Client: The target is a nuclease-related domain-containing protein from Abiotrophia, and the sequence may be one domain of it: MMRAASLDLAFLRLLKERYVLSDDESMRLSRLEKGYAGECRLDASIEMFGLGAFLLKDLWITEGKLPSTGCQIDAILAVNNQLVIIECKDFSGRFSYSPYHSKLNGYPYDNDLQGQAQRQRQYIRRFLQSKGLAPMPIKALVVFINPDIVLENRPGNFLTLADWQEFLARLSSCQPQAISPEYWQVLRACQYQNPYRPRSLSSVE
The binder is a nanobody, also numbered sequentially from its first residue, and it starts as: QVQLQESGGGLVQAGGSLRLSCAVSGITFSENSYYWYRQAPGKQRELVAIIQEGGTTNYADSAKGRFTISRDNTKNTVYLQMDNLKPEDTAVYYCNAVREGEAYWGQGTQVTVSS

A model of the two together, with the target as the first chain:
Amino acid sequence: MMRAASLDLAFLRLLKERYVLSDDESMRLSRLEKGYAGECRLDASIEMFGLGAFLLKDLWITEGKLPSTGCQIDAILAVNNQLVIIECKDFSGRFSYSPYHSKLNGYPYDNDLQGQAQRQRQYIRRFLQSKGLAPMPIKALVVFINPDIVLENRPGNFLTLADWQEFLARLSSCQPQAISPEYWQVLRACQYQNPYRPRSLSSVE
Amino acid sequence: QVQLQESGGGLVQAGGSLRLSCAVSGITFSENSYYWYRQAPGKQRELVAIIQEGGTTNYADSAKGRFTISRDNTKNTVYLQMDNLKPEDTAVYYCNAVREGEAYWGQGTQVTVSS
């Protein structure tokens, strides 16, 4: 089943049907469409290897504090007594990794993708502990789904499409098994369409 | 060293059929999985069909029931039989293999389906 569009993407799609979008709105829509399309291709690859039953999409994890302090995760494959956290990027050209000085096609790229991946991994570990669940192996992968990307100085958890295909082929070849239902249920409860939602100002007139 | 070469594309009317071929050299053919991708103008390359080393096949929803991937180990060739073609199948079709983390792609073959 196809991943649902976020509320922001759905809203901008509706606006485009009725109005001329501003430059900022058009740029934002373009970024959201590209990200959504890349995530759908990631999902399709997982389905093509028969692993769809183990896939959780669009998770919002909080540690019981404010909703705005949560951690967004594109996908988790929960299979063979492990969790595989997946961040999907649809970059083409050349990506050079450095903790503070990554570049995409020669231009500075501000996000520390490896730091983000490790923070997501730690967030999930702590979340499971807060639910009283025993430790489980957790991998964090950054998957570059576009076949036209070249990666330089990459960490071992940065996968090209070729690496990703081999990873999925290996998982699918060995009778993949679901994780324990108690872990699955806790994680499934974190699947949100979009943590952003319209707020009612009920406390003031 | 590893080479993939597609052939068999062309122009066909809707409802027609084509068979694509992918000749493989430079690797042990029988020990690899093979993939067909396609790319329509302005779109990203998408996976259409898989044939694994052991012969297991899988298809994108858009291809199920119409496309058949197969392999001939004596000719070192992968095939994609495409039946009941639709205009939305118009794309460049690419054969793909992966070995030891390296991706190999053919040059692509154009399939054009007229209405």
The structures and the effects we discuss are all computed, each effect resting on how a structure prediction model rates the interface, and none has been measured. The first mutant carries E102K. Glu102 sits in CDR3, where it makes only slight contact with the target's Ala162. What does reversing the charge there do?

Consultant: The mutant is expected to be a stronger binder than the starting design, so E102K is carried forward as the current lead. Lys102 makes the same slight contact with Ala162, so the gain doesn't come from a new packing partner. Charge is the plainest difference: the target helix here also carries Asp163 and Glu166, and a positive side chain probably suits that acidic neighborhood better than a negative one.

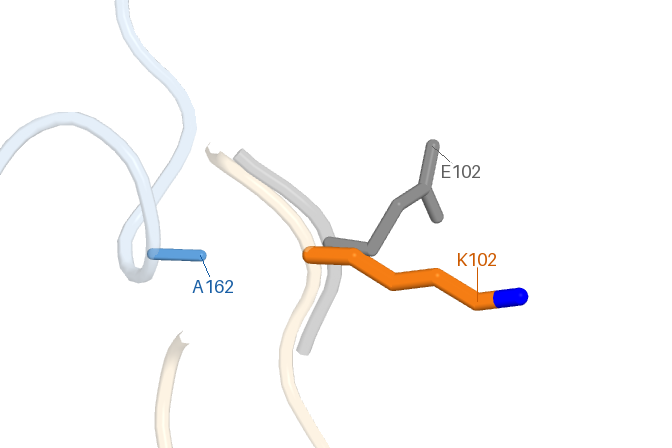
Close-up of E102K, with the old side chain in gray, the new one in orange and the target's Ala162 in blue. Only one of the repeated predictions is pictured each time, with dashes for its possible hydrogen bonds; the text goes by what most predictions agree on, which may be fewer bonds.

Client: Next comes Y59G, at the end of CDR2. Tyr59 is a large aromatic residue, yet it only grazes the target's Met48. What happens when its side chain is removed?

Consultant: Compared with the current lead, this mutant is predicted to bind more strongly, and Y59G joins E102K in the new lead. Gly59 still grazes Met48, while the binder's Tyr37 no longer packs against the target's Gln165. Nothing in those contacts accounts for the improvement. They show only that the tyrosine had little hold on the target to lose.

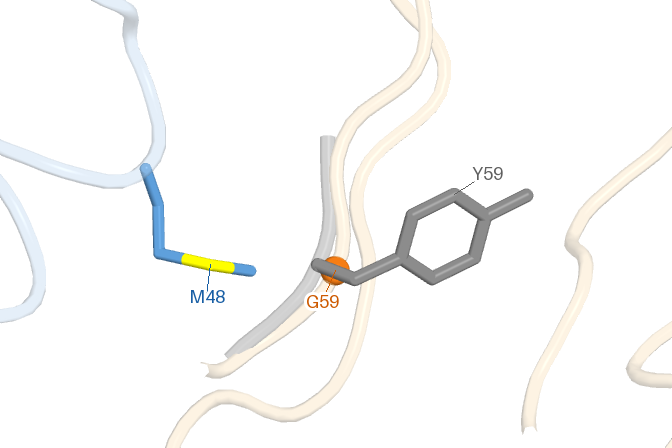
Close-up of Y59G, with the target's Met48 drawn.

Client: Y35A is in CDR1. In the current lead, Tyr35 packs against the target's Phe49. How does the mutant fare with alanine there?

Consultant: It is expected to be a much weaker binder, and the current lead stays in place. The model can't place Ala35 against the target with any confidence. Alanine has no aromatic ring and far less surface to offer Phe49, which is the likely reason for the loss.

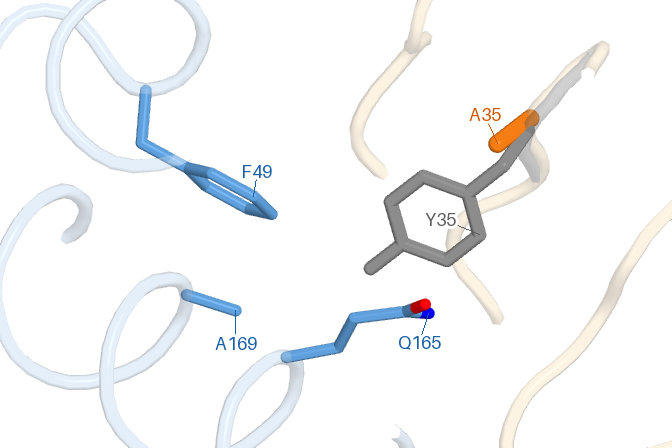
Close-up of Y35A, with the variant laid onto the earlier design's pose and the target's Phe49, Gln165 and Ala169 drawn.

Client: Then Q52M, in CDR2. What is Gln52 doing before the substitution, and does methionine improve on it?

Consultant: Gln52 hydrogen-bonds to the target's Ser172. With methionine, predicted affinity is about level with the current lead, so the substitution isn't kept. Met52 packs on Phe49 and Ala169 instead, and Tyr37 regains its packing on Gln165. A polar contact seems to have been exchanged for hydrophobic ones of similar worth.

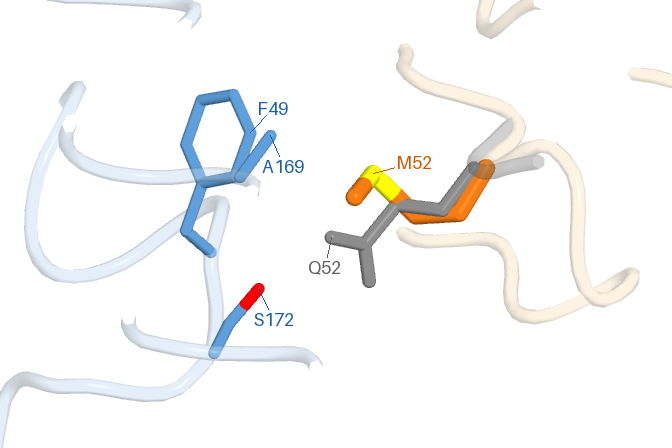
Close-up of Q52M, with the target's Phe49, Ala169 and Ser172 drawn.

Client: The next mutant has two substitutions, T28I in CDR1 and G59Y in CDR2. Thr28 has no steady contact with the target, and Gly59 only brushes Met48. The second substitution puts the original tyrosine back. Where does the pair land?

Consultant: The model expects a much weaker binder than the current lead, and neither substitution is kept. Ile28 still has no steady contact, Tyr59 still brushes Met48, and Tyr35 even picks up packing on Gln165, so the contacts don't explain the drop. The return of Tyr59 fits with the earlier gain from removing it, but T28I isn't tested alone, and the loss can't be divided between the two.

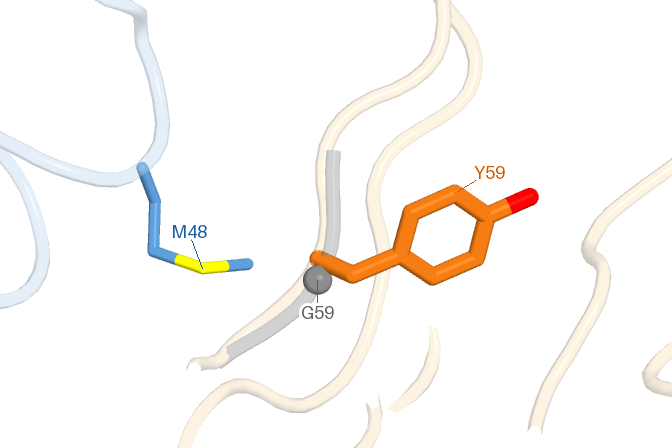
Close-up of G59Y, from the mutant that also carries T28I, with the target's Met48 drawn.

Client: I50W is also in CDR2. Ile50 packs on both Met48 and Phe49 of the target. Could a bigger hydrophobic residue cover more of them?

Consultant: The prediction is for far weaker binding, so isoleucine stays in the current lead. Trp50 has no confidently modelled position at the interface. Tryptophan is hydrophobic too, which makes its much greater bulk the likelier problem.

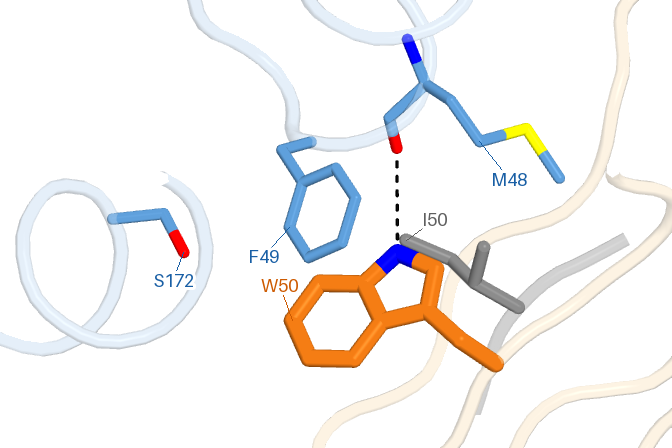
Close-up of I50W, with the target's Met48, Phe49 and Ser172 drawn.

Client: R99K swaps one positive residue for another in CDR3. Arg99 lies at the edge of the target's Glu166, with only slight contact. Does the swap matter?

Consultant: Hardly at all: this mutant is expected to bind about as well as the current lead, which remains unchanged. Lys99 keeps the slight contact with Glu166, and Tyr35 gains packing on Gln165. Since both side chains are positively charged, a near-even result is unsurprising.

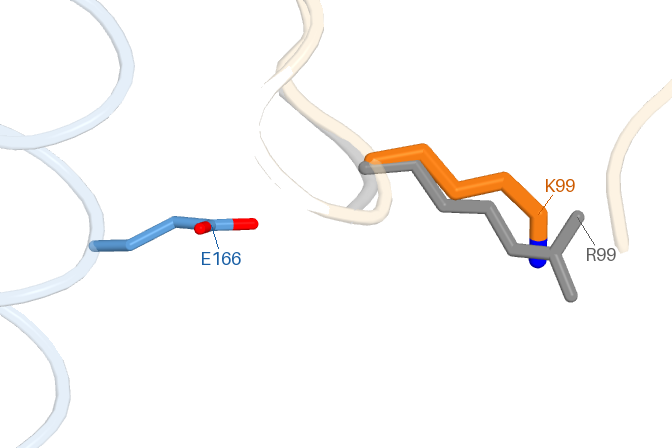
Close-up of R99K, with the target's Glu166 drawn.

Client: V98I is a small change, one extra carbon on a CDR3 side chain. Val98 packs on Ala162, Gln165 and Glu166 of the target. Is there room for more?

Consultant: Apparently not. The mutant is expected to be a much weaker binder than the current lead, and valine is retained. Ile98 still packs on Ala162 and Glu166 but not on Gln165, and the backbone hydrogen bond from the binder's Glu100 to Glu166 disappears. The added size probably disturbs a closely fitted part of CDR3.

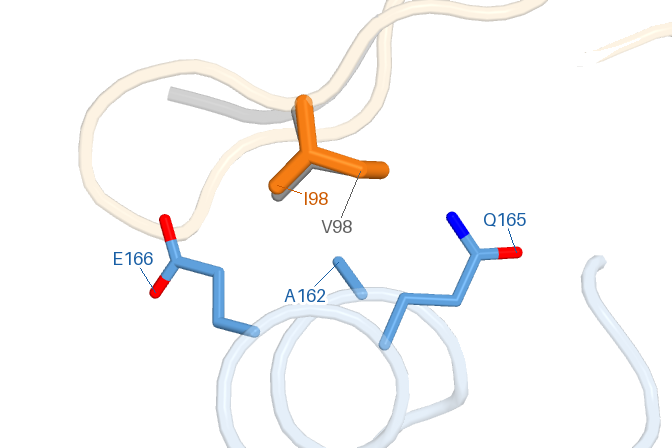
Close-up of V98I, with the target's Ala162, Gln165 and Glu166 drawn.

Client: Back to position 50, this time with I50E. Ile50 is still the residue packing on Met48 and Phe49. What does an acidic side chain do there?

Consultant: Predicted binding falls sharply against the current lead, so Ile50 stays. The model finds no confident placement for Glu50. A charged side chain is a poor match for the hydrophobic surface of Met48 and Phe49, and that mismatch likely underlies the drop.

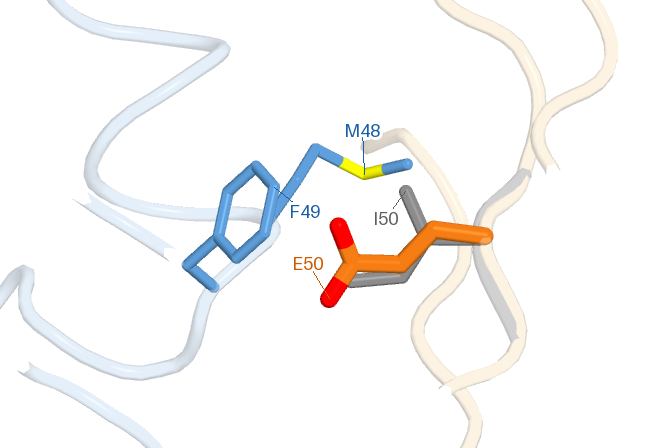
Close-up of I50E, with the variant laid onto the earlier design's pose and the target's Met48 and Phe49 drawn.

Client: Another double mutant combines Y35R in CDR1 with A103D in CDR3. Tyr35 packs on Phe49, and Ala103 has a marginal contact with Ala162. How does the combination do?

Consultant: It is expected to bind far more weakly than the current lead, and both substitutions are dropped. Neither Arg35 nor Asp103 has a confident position against the target. Losing the aromatic ring at position 35 may well contribute, as Y35A on its own is also predicted to be costly. A103D has no test of its own, so its share is unknown.

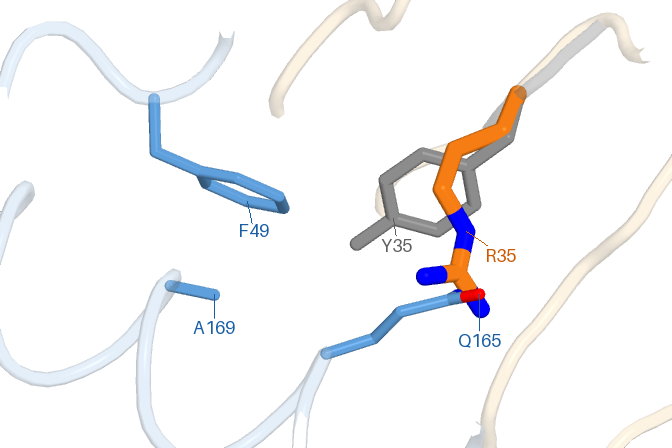
Close-up of Y35R, from the mutant that also carries A103D, with the variant laid onto the earlier design's pose and the target's Phe49, Gln165 and Ala169 drawn.

Client: Y35T tries a small polar residue at that same CDR1 site, in place of the tyrosine that packs on Phe49. Does it do any better?

Consultant: No, this mutant too is predicted to be a much weaker binder, and the current lead keeps Tyr35. Thr35 can't be confidently placed at the interface. Like alanine, threonine is small and has no ring to set against Phe49, which probably explains the similar result.

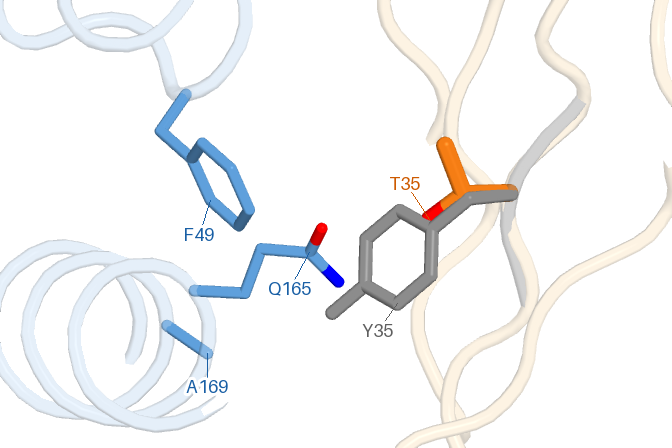
Close-up of Y35T, with the variant laid onto the earlier design's pose and the target's Phe49, Gln165 and Ala169 drawn.

Client: N58L is in CDR2. Asn58 packs on Met48, and its side chain also hydrogen-bonds to that residue's backbone. Would leucine make up for the lost bond with hydrophobic contact?

Consultant: The model says not: it expects a much weaker binder than the current lead, and asparagine stays. Leu58 packs on Phe49 rather than Met48. Tyr35 and Tyr37 both gain packing on Gln165, while Val98 loses its own. Leucine's side chain can't hydrogen-bond, so the missing bond to Met48 is the likeliest cost, and the new packing doesn't appear to repay it.

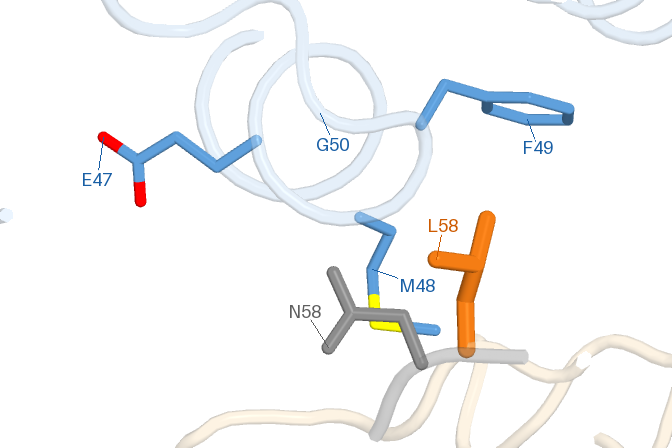
Close-up of N58L, with the target's Glu47, Met48, Phe49 and Gly50 drawn.

Client: N96T replaces one polar CDR3 residue with another. What does Asn96 contribute, and can threonine stand in?

Consultant: Asn96 hydrogen-bonds to the target's Gln165. With threonine the mutant is expected to be a far weaker binder, so the current lead is unchanged. Thr96 has no confidently predicted contact. Threonine is polar as well, so polarity alone seems not to be enough; its different size and shape may leave it unable to replace asparagine.

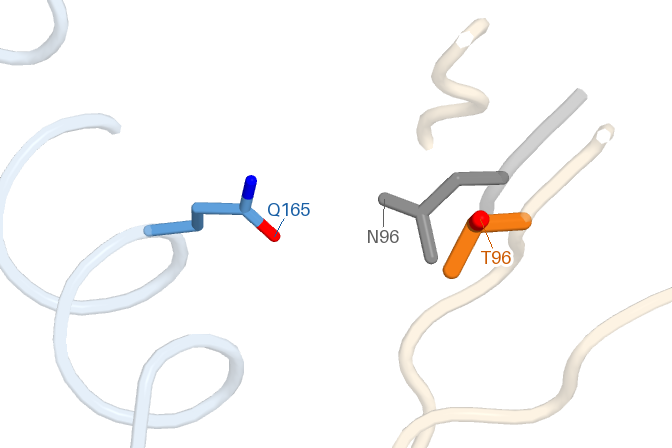
Close-up of N96T, with the target's Gln165 drawn.

Client: Now S33N in CDR1 is paired with R99K in CDR3. Ser33 has no steady contact with the target, and Arg99 only skims Glu166. What does the pair do?

Consultant: Together they are predicted to give a stronger binder than the current lead, and both are carried forward. Asn33 now lightly touches Phe49 and Ala169, Lys99 still skims Glu166, and Tyr35 gains packing on Gln165. That last gain also appears with R99K alone, which comes out about even, so S33N probably matters here, perhaps through its longer side chain. S33N isn't tested by itself, though, and it may need Lys99 beside it.

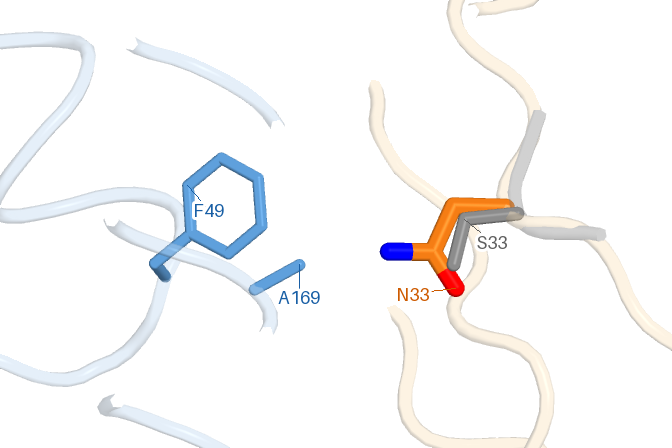
Close-up of S33N, from the mutant that also carries R99K, with the target's Phe49 and Ala169 drawn.

Client: Y35L keeps position 35 hydrophobic but not aromatic. In the current lead, Tyr35 packs on both Phe49 and Gln165. Is leucine an adequate substitute?

Consultant: It is expected to be a much weaker binder, and the current lead stands. Leu35 just grazes Gln165. Other contacts go as well: Tyr37 stops packing on Leu161, Gln52 stops packing on Phe49, and Asn58 loses its hydrogen bond to the Met48 backbone. Hydrophobicity without the aromatic ring appears insufficient at this position.

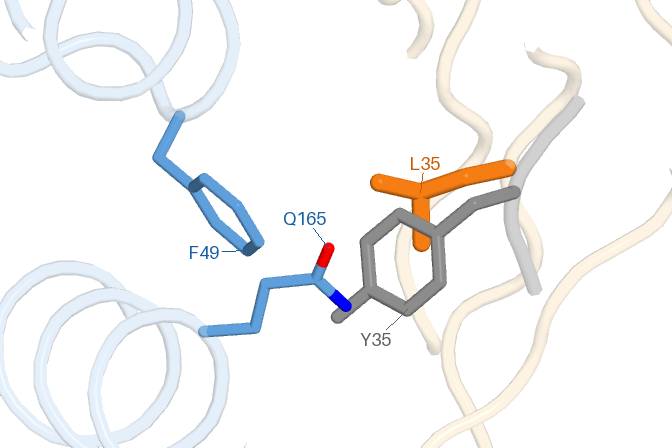
Close-up of Y35L, with the target's Phe49 and Gln165 drawn.

Client: Which design is the overall best, then?

Consultant: It is the current lead, which carries S33N, Y59G, R99K and E102K and is predicted to bind far more strongly than the starting design: QVQLQESGGGLVQAGGSLRLSCAVSGITFSENNYYWYRQAPGKQRELVAIIQEGGTTNGADSAKGRFTISRDNTKNTVYLQMDNLKPEDTAVYYCNAVKEGKAYWGQGTQVTVSS

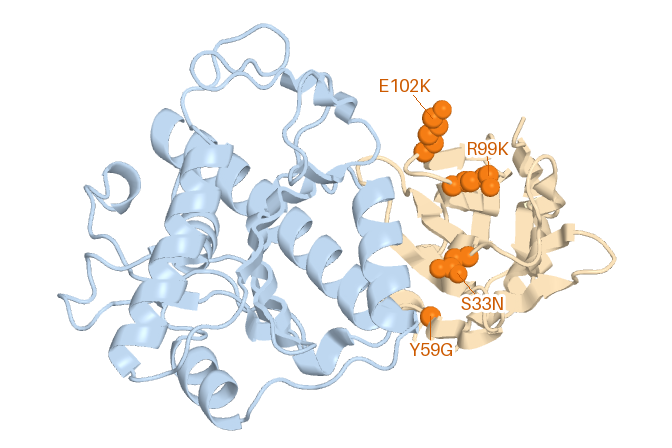
The whole final complex, with the target in pale blue, the binder in pale orange and the side chains that differ from the start as orange spheres.

Client: What does this target want from a binder?

Consultant: The predictions favor an aromatic residue at position 35, facing Phe49 and Gln165. Alanine, threonine and leucine are each costly there, and so is arginine in its double mutant. Position 50 calls for a mid-sized hydrophobic residue against Met48 and Phe49; both the bulk of tryptophan and the charge of glutamate are best avoided. Position 98 favors valine, as even isoleucine appears too large.

Asparagine is favored at 58, for its bond to the Met48 backbone, and at 96, for its bond to Gln165. Neither leucine at 58 nor threonine at 96 makes up for it. Position 52 is more forgiving, with glutamine and methionine predicted to be about equal.

Around the edge, lysine is favored over glutamate at 102, near the target's acidic residues, while arginine and lysine are nearly interchangeable at 99. Glycine is favored over tyrosine at 59, though the contacts don't show why. Asparagine at 33 looks helpful, but only in company with Lys99. Tyr37, Gln44, Arg45 and Leu47 also contact the target, but with no substitutions tried there, the predictions can't say which alternatives they would tolerate.